Mutational analysis of a nanobody against a bacterial ArsR-type protein

The site on this target, a bacterial HTH ArsR-type domain-containing protein, posed a mixed chemical problem. It placed an exposed leucine and phenylalanine among glutamines, acidic side chains and accessible backbone, so a binder had to cover a hydrophobic patch while supplying partners for the polar groups around it. All structures and binding effects described here came from computation, and none was measured.

Target sequence: MVSDPLLLYKALSEETRLKSLLLMQQQGELCVCDLMNALNLSQPKVSRHLAELRKHGLVLDDRRGKWVYYRINPHLEGWVQQILKITLEHNFSVIKKEVSAINSMSCSNDD

Starting nanobody (VHH) sequence: EVQLVESGGGLVQPGGSLTLSCAASGFTDNIRNMAWYRQAPGKKRELVAGINRNGVKYYADSVKGRFTISRDNAKNSVYLQMNSLRAEDTAVYYCAAEEISRKTGKRYRYWGQGTLVTVSS

Structure prediction before any mutation:
């Protein structure tokens, strides 16, 4: 699905989607609430961008109770995986604040 | 009991190299990220380099091209190879590990005691 470079770069050329992908890469997986708080965005806006990423096969979702978790699709072609890895490796500063915000909270399974 | 033990700090001349090591124990299988932070006198602790459980590395801009992070999962150890050291790299270096509780989903971060690196002619 996401083997067309034009589609990939169009998906990445939006700040919310780029940061979401970099955060998932750094963290391994993320809950929608982590992204809402880290990016300071409403749930509908975050969900819309995550749906766009899922449509292109860039991310997979997994519902765990009332929360949906997202991660980078592990079946992406090697060159796509490398683009995401290299982008994070050299550009951590893009998400530095957001990583700090995530590390100070969690999506709890508590009542 | 969770423990992170750093080693390898010391005094080195500008342009020199050091390898820092951090051995982790007491973690089960929930270590998500390991990282090196540093804190110079009068400054905030800042990220130097990190590596996630899948081996994806990331670096602060100030150290890219000079420092390399690596991880040995069999030894539960993380390493920081520091090359082309500069005076501004002088700091206490801390190993950090991030764990997510399987029961609660809560994130925990643990710190080592720190190891001093001094770059001075």
């Amino acid at each position: 699905m996401v083997s067309d470079p034009l589609l990939l770069y169009k998906a990445l050329s939006e700040e919310t989607r780029l940061k979401s992908l970099l955060l998932m890469q750094q963290q391994g997986e993320l809950c929608v609430c982590d992204l809402m708080n880290a990016l300071n965005l409403s749930q509908p806006k975050v969900s819309r961008h995550l749906a766009e990423l899922r449509k292109h096969g860039l991310v997979l979702d997994d519902r765990r109770g009332k929360w949906v978790y997202y991660r980078i699709n592990p079946h992406l072609e090697g060159w796509v995986q490398q683009i995401l890895k290299i982008t994070l490796e050299h550009n951590f500063s893009v998400i530095k604040k957001e990583v700090s915000a995530i590390n100070s909270m969690s999506c709890s399974n508590d009542d | 009991e969770v423990q992170l033990v750093e080693s390898g700090g010391g005094l080195v001349q500008p342009g020199g190299s050091l390898t820092l090591s951090c051995a982790a124990s007491g973690f089960t299988d929930n270590i998500r990220n390991m990282a090196w932070y540093r804190q110079a006198p009068g400054k905030k602790r800042e990220l130097v380099a990190g590596i996630n459980r899948n081996g994806v590395k990331y670096y602060a801009d100030s150290v890219k091209g000079r420092f390399t992070i690596s991880r040995d999962n069999a030894k539960n150890s993380v390493y920081l190879q520091m090359n082309s050291l500069r005076a501004e790299d002088t700091a206490v270096y801390y190993c950090a590990a991030e764990e997510i509780s399987r029961k609660t989903g809560k994130r925990y971060r643990y710190w080592g005691q720190g190891t001093l690196v001094t770059v001075s002619s």

Residues were numbered sequentially along each chain, without an antibody scheme, and belong to the binder unless marked as the target's. In the starting model, CDR1 hydrogen-bonded to target Gln26 and Gln27, CDR2 covered target Leu88, Glu89 and Phe92, and CDR3 reached target Asp34, Ile102 and Asn103. Each trial mutated the best design so far, called the parent, and was compared with it.

Trial 1. Arg109, which lay against target Asn103 from CDR3, was mutated to Tyr. With Tyr109 in place, predicted binding fell sharply, and the parent was kept. The variant could not be positioned reliably, so its contacts offered no explanation.

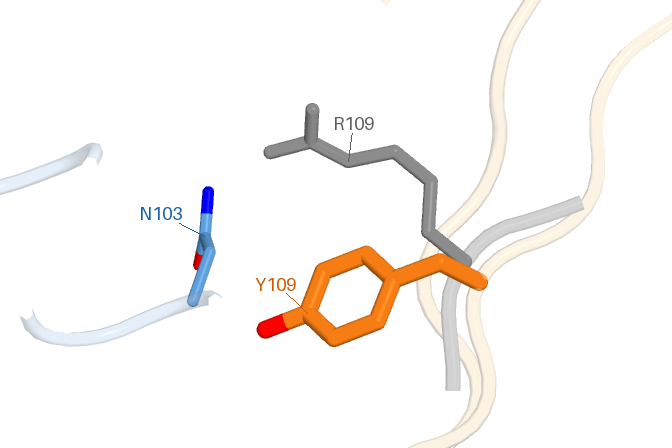
Arg109 to Tyr, overlaid on the parent's pose near target Asn103, with the old side chain gray, the new one orange and the target's residues blue. Only one of the repeated predictions is pictured each time, with dashes for its possible hydrogen bonds; the discussion ignores those that don't recur across predictions.

Trial 2. Lys57 to Arg, at a CDR2 position that grazed target Leu88 and Glu89, was combined with Arg109 to Tyr, beside target Asn103. The variant was predicted to be affinity-lowering and was dropped. Its pose was uncertain, although the milder loss than in trial 1 suggested some compensation by Arg57.

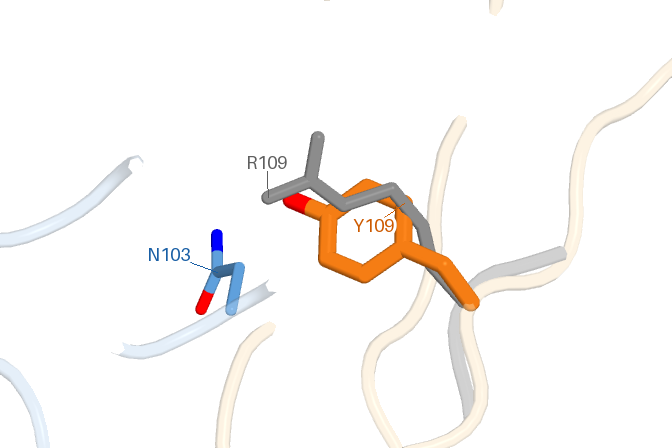
Arg109 to Tyr beside target Asn103.

Trial 3. Gly105 to Ser and Arg107 to Tyr were made in CDR3. Gly105 had brushed target Ser106 and Cys107, while Arg107 had formed a salt bridge with target Asp34 and rested on target Ile102. All told, the variant was predicted to bind far more weakly. No dependable structure emerged, but a neutral tyrosine could not have preserved the salt bridge.

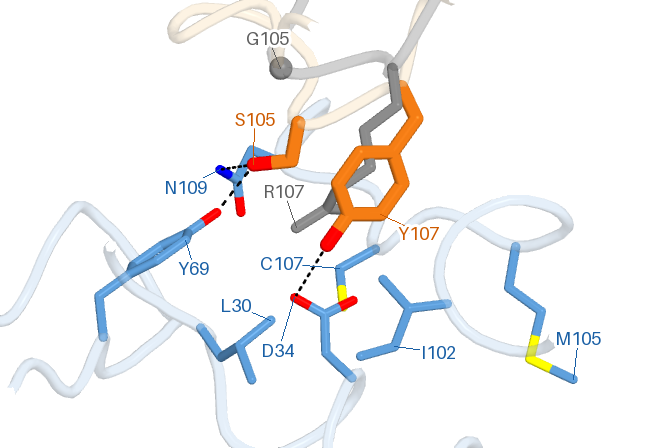
Arg107 to Tyr and Gly105 to Ser, with target Asp34, Ile102 and Cys107.

Trial 4. Arg109 to Gly removed the side chain that met target Asn103. When this mutation entered the binder, computed affinity fell. The binding mode was unresolved; lost packing, lost charge and a more flexible loop were all possible causes.

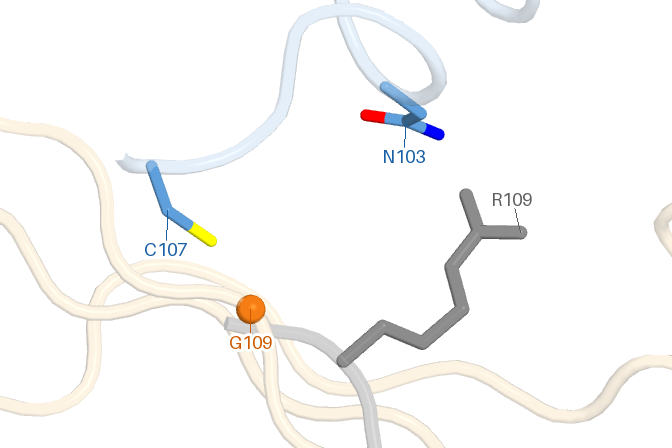
Arg109 to Gly near target Asn103 and Cys107.

Trial 5. Tyr59 to Phe in CDR2 accompanied Glu98 to Leu in CDR3. Tyr59 had engaged target Glu89 through packing and a backbone-to-backbone hydrogen bond, and Glu98 had hydrogen-bonded to target Asn103. In the calculation, the pair appeared neutral, and the parent stayed. Phe59 retained only the packing, and Leu98 skimmed target Gln27 and Asn103. Elsewhere, Lys106 met target Ser106 and Arg32 approached the like-charged target Arg64. Neither lost hydrogen bond seemed essential.

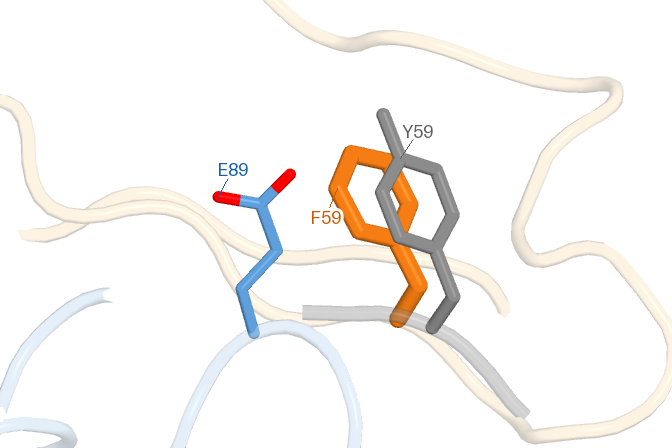
Tyr59 to Phe beside target Glu89.

Trial 6. Tyr58 to Arg was paired with Arg109 to Asn. Tyr58, in CDR2, had hydrogen-bonded to target Gln26 and covered target Gln26, Leu88 and Phe92; Arg109 had touched target Asn103. With both in place, modelled binding dropped steeply. No reliable pose was found. A charge probably suited the hydrophobic patch poorly, but either mutation could have caused the loss.

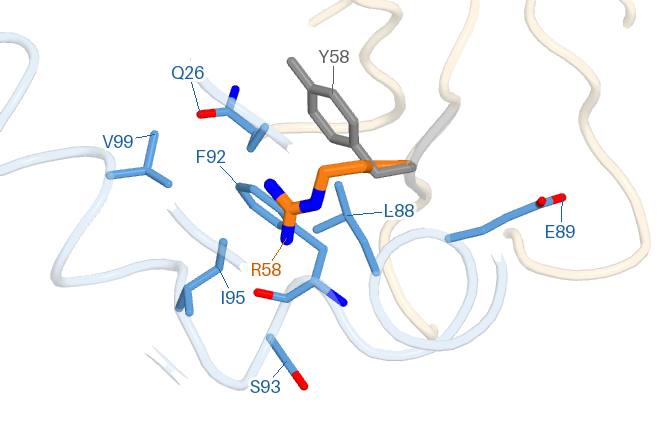
Tyr58 to Arg, overlaid on the parent's pose near target Gln26, Leu88 and Phe92.

Trial 7. Tyr59 to Phe, next to target Glu89, was tested alone. The variant was predicted to be affinity-preserving and was not adopted. Phe59 still lay against target Glu89, without the backbone hydrogen bond, and Arg32 gained contact with target Glu29. The tyrosine hydroxyl appeared dispensable.

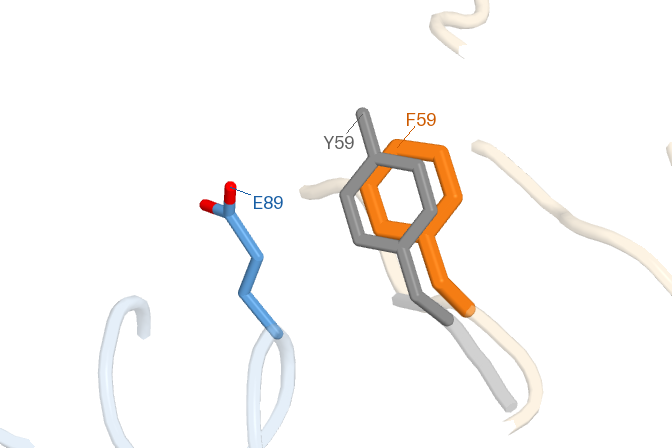
Tyr59 to Phe with target Glu89.

Trial 8. Arg32 to Leu replaced a CDR1 residue hydrogen-bonded to target Gln27, and Lys106 to Thr replaced a CDR3 residue that just reached target Ser106. Overall, the variant was expected to bind much more weakly. Its placement was uncertain. Leucine's inability to form a side-chain hydrogen bond was a plausible cause, though it was not tested separately.

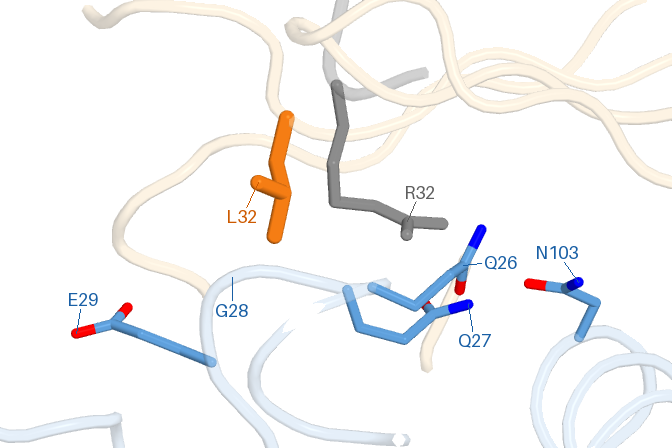
Arg32 to Leu near target Gln26, Gln27 and Glu29.

Trial 9. Asn33, a CDR1 residue hydrogen-bonded to the backbone of target Gln26, was mutated to Leu. When leucine was introduced, predicted affinity fell greatly. No trustworthy complex resulted. Because the two side chains are similar in size, the loss pointed to a need for the polar amide.

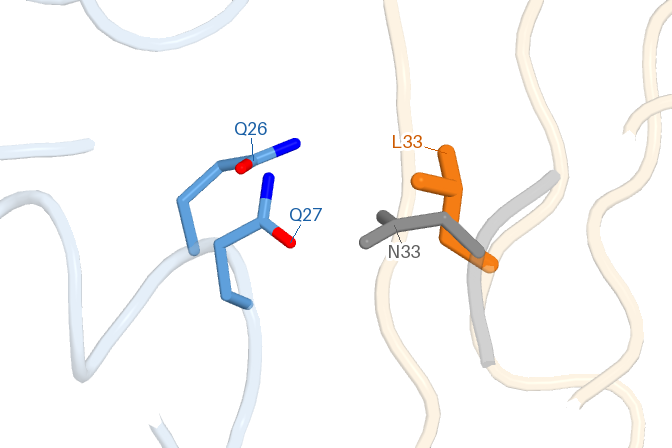
Asn33 to Leu, overlaid on the parent's pose near target Gln26 and Gln27.

Trial 10. Tyr58 to Val removed the ring lying on target Gln26, Leu88 and Phe92, and Arg107 to Trp replaced the partner of target Asp34 and Ile102. By computation, the pair appeared to compromise binding severely. The pose was undetermined, but reduced hydrophobic coverage and a missing salt bridge may both have contributed.

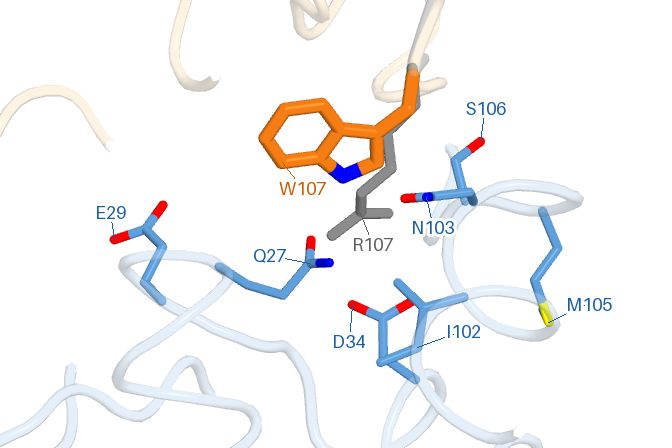
Arg107 to Trp, overlaid on the parent's pose near target Gln27, Asp34 and Ile102.

Trial 11. Tyr58 to Trp altered the same ring over target Gln26, Leu88 and Phe92, while Lys103 to Arg altered a CDR3 residue with no consistent target contact. With these in place, predicted binding rose, and the variant became the parent. Trp58 kept the packing without the hydrogen bond to target Gln26, Arg103 grazed target Asn109, and Lys57 settled against target Glu89. The larger indole may have covered the patch better, although the mutations were not separated.

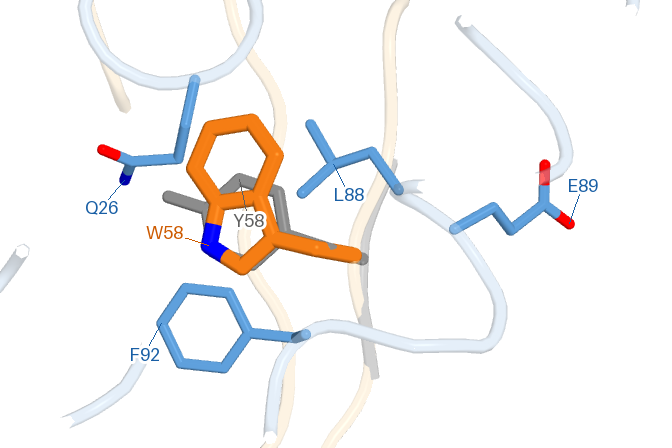
Tyr58 to Trp with target Gln26, Leu88, Glu89 and Phe92.

Trial 12. Thr104 to Tyr was combined with Arg107 to Tyr in CDR3. Thr104 had lightly touched target Cys107, Ser108 and Asn109. Arg107 in this parent had hydrogen-bonded to target Gln27 besides engaging target Asp34 and Ile102. The variant was computed to be affinity-lowering and was discarded. Tyr104 found no lasting partner, and Tyr107 held target Gln27 and Ile102 but lost the salt bridge, suggesting that the charge mattered.

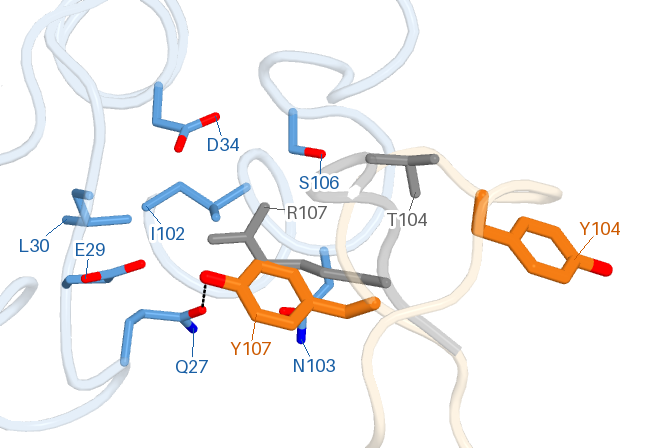
Arg107 to Tyr and Thr104 to Tyr, with target Gln27, Asp34 and Ile102.

Trial 13. Lys57 to Arg and Tyr59 to Phe changed residues that had each met target Glu89 through packing and backbone hydrogen bonding. All told, the variant was predicted to bind more strongly, and both mutations were carried forward. The backbone bonds disappeared, but Arg57 formed a salt bridge with target Glu89 while Phe59 lay against it. Since Phe59 alone had been neutral in an earlier parent, the new ion pair was the likelier explanation.

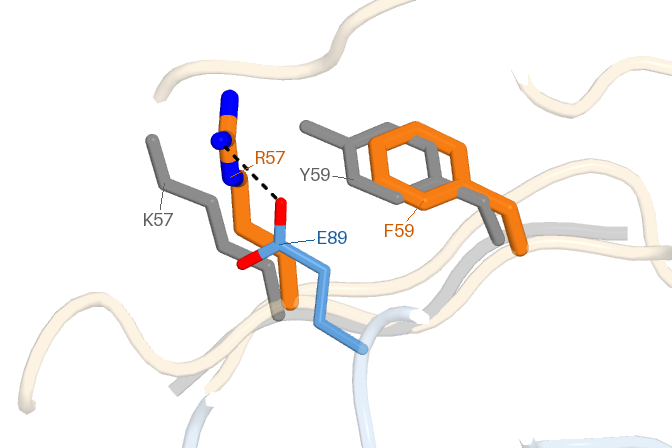
Lys57 to Arg and Tyr59 to Phe beside target Glu89.

Trial 14. Trp58 to Phe shrank the ring on target Gln26, Leu88 and Phe92, and Phe59 to Tyr restored the original residue beside target Glu89. When both were introduced, modelled affinity fell sharply, and the parent was retained. No reliable pose was obtained. The earlier tolerance at position 59 cast suspicion on Phe58, which had neither tryptophan's area nor tyrosine's hydroxyl.

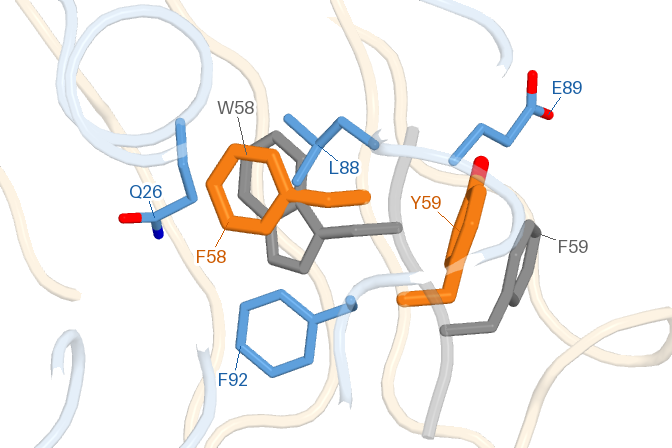
Trp58 to Phe and Phe59 to Tyr, with target Gln26, Leu88, Glu89 and Phe92.

Trial 15. Gly55 to Asp, at a CDR2 position just reaching target Lys85, accompanied Arg107 to Val, at the position engaging target Gln27, Asp34 and Ile102. In the model, the pair appeared to compromise binding. Neither new residue held a contact, and the binder shifted. Asn52 replaced Asn33 in bonding to the backbone of target Gln26, Arg57 lost its salt bridge, and Arg109 left target Asn103. Removing an anchor at position 107 may have allowed the movement, though Asp55 could also have contributed.

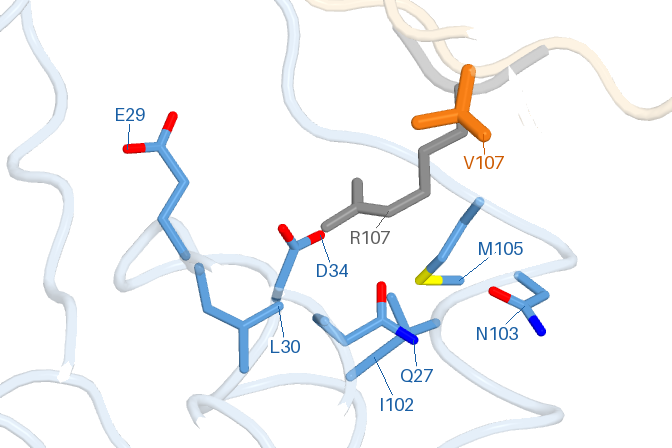
Arg107 to Val near target Gln27, Asp34 and Ile102.

Trial 16. Arg109 to Tyr was repeated in the current parent, where the arginine still rested on target Asn103. With Tyr109 in place, predicted binding again fell greatly, and the parent was kept. The tyrosine both touched and hydrogen-bonded to target Asn103, so the contacts did not explain the loss.

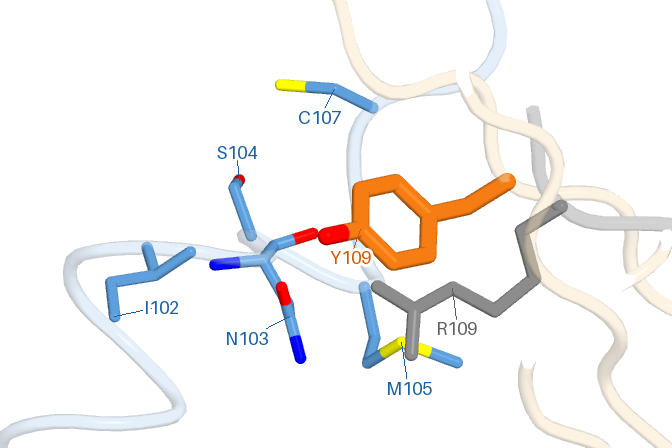
Arg109 to Tyr near target Ile102, Asn103 and Ser104.

Trial 17. Ile100, a CDR3 residue without a persistent target contact, was mutated to Tyr. The variant was predicted to be affinity-enhancing and became the parent. Tyr100 lay against target Glu29 and hydrogen-bonded to it. Arg102 gained salt bridges with target Glu29 and Asp62, while Arg109 left target Asn103. The longer, polar side chain apparently extended the interface onto an acidic surface and helped position Arg102 there.

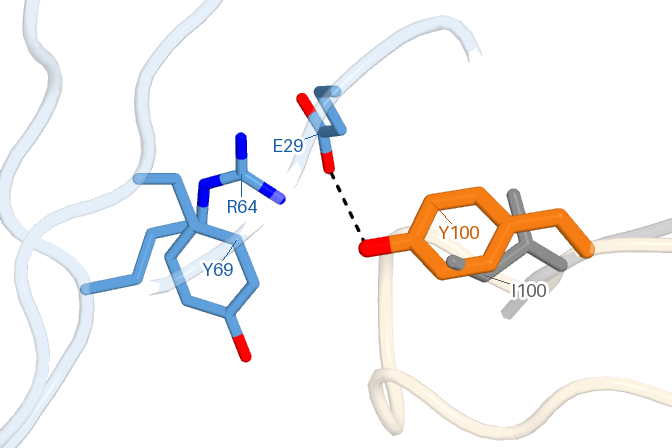
Ile100 to Tyr with target Glu29, Arg64 and Tyr69.

Trial 18. Asn52 to Asp and Trp58 to Tyr were made in CDR2. Asn52 had hydrogen-bonded to the backbone of target Gln25, and Trp58 had covered target Gln26, Leu88 and Phe92. Overall, the variant was predicted to bind far more weakly and was rejected. Its geometry was uncertain. Aspartate lacks the amide's hydrogen-bond donor and tyrosine offers less surface, so either may have been responsible.

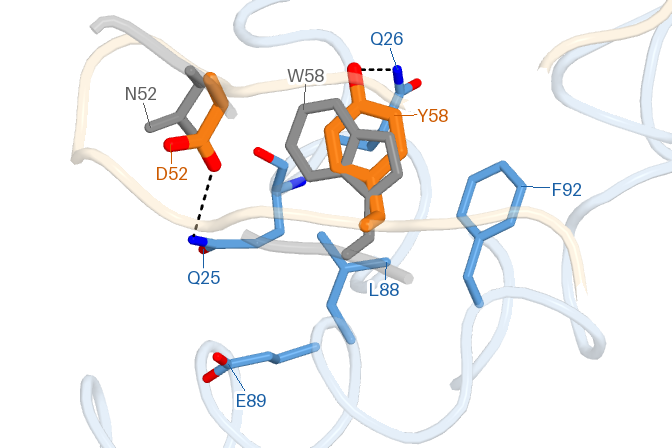
Trp58 to Tyr and Asn52 to Asp, with target Gln25, Gln26, Leu88 and Phe92.

The best design was that of trial 17, which carried Lys57 to Arg, Tyr58 to Trp, Tyr59 to Phe, Ile100 to Tyr and Lys103 to Arg. It was predicted to bind far better than the starting nanobody, and its interface was modelled with confidence.

Final sequence: EVQLVESGGGLVQPGGSLTLSCAASGFTDNIRNMAWYRQAPGKKRELVAGINRNGVRWFADSVKGRFTISRDNAKNSVYLQMNSLRAEDTAVYYCAAEEYSRRTGKRYRYWGQGTLVTVSS

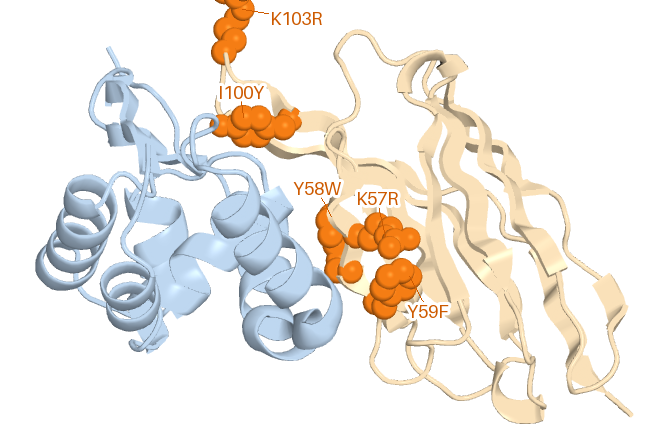
The whole final complex, with the target pale blue, the binder pale orange and the side chains that differ from the start as orange spheres.

The predictions favored a broad aromatic contact flanked by polar and positively charged partners. Trp58 covered target Leu88 and Phe92, with framework Leu47 also on the latter, while position 59 accepted Phe or Tyr. Arg32, Asn33 and Asn52 supplied hydrogen bonds along target Gln25 to Gln27. Arginines met the acidic groups: Arg57 at target Glu89, Arg107 at target Asp34, and Arg102 at target Glu29 and Asp62. Tyr100, also at target Glu29, was the only mutation that improved on its parent unaccompanied.

The predictions disfavored leucine at position 33 and every replacement tried for Arg109, even though that residue's contact was absent from the final model. Variants also fared worse when they removed the charge at 32 or 107, placed an acid at 52 or 55, or put Arg, Val or Phe at 58, although each of those mutations was tested only alongside another.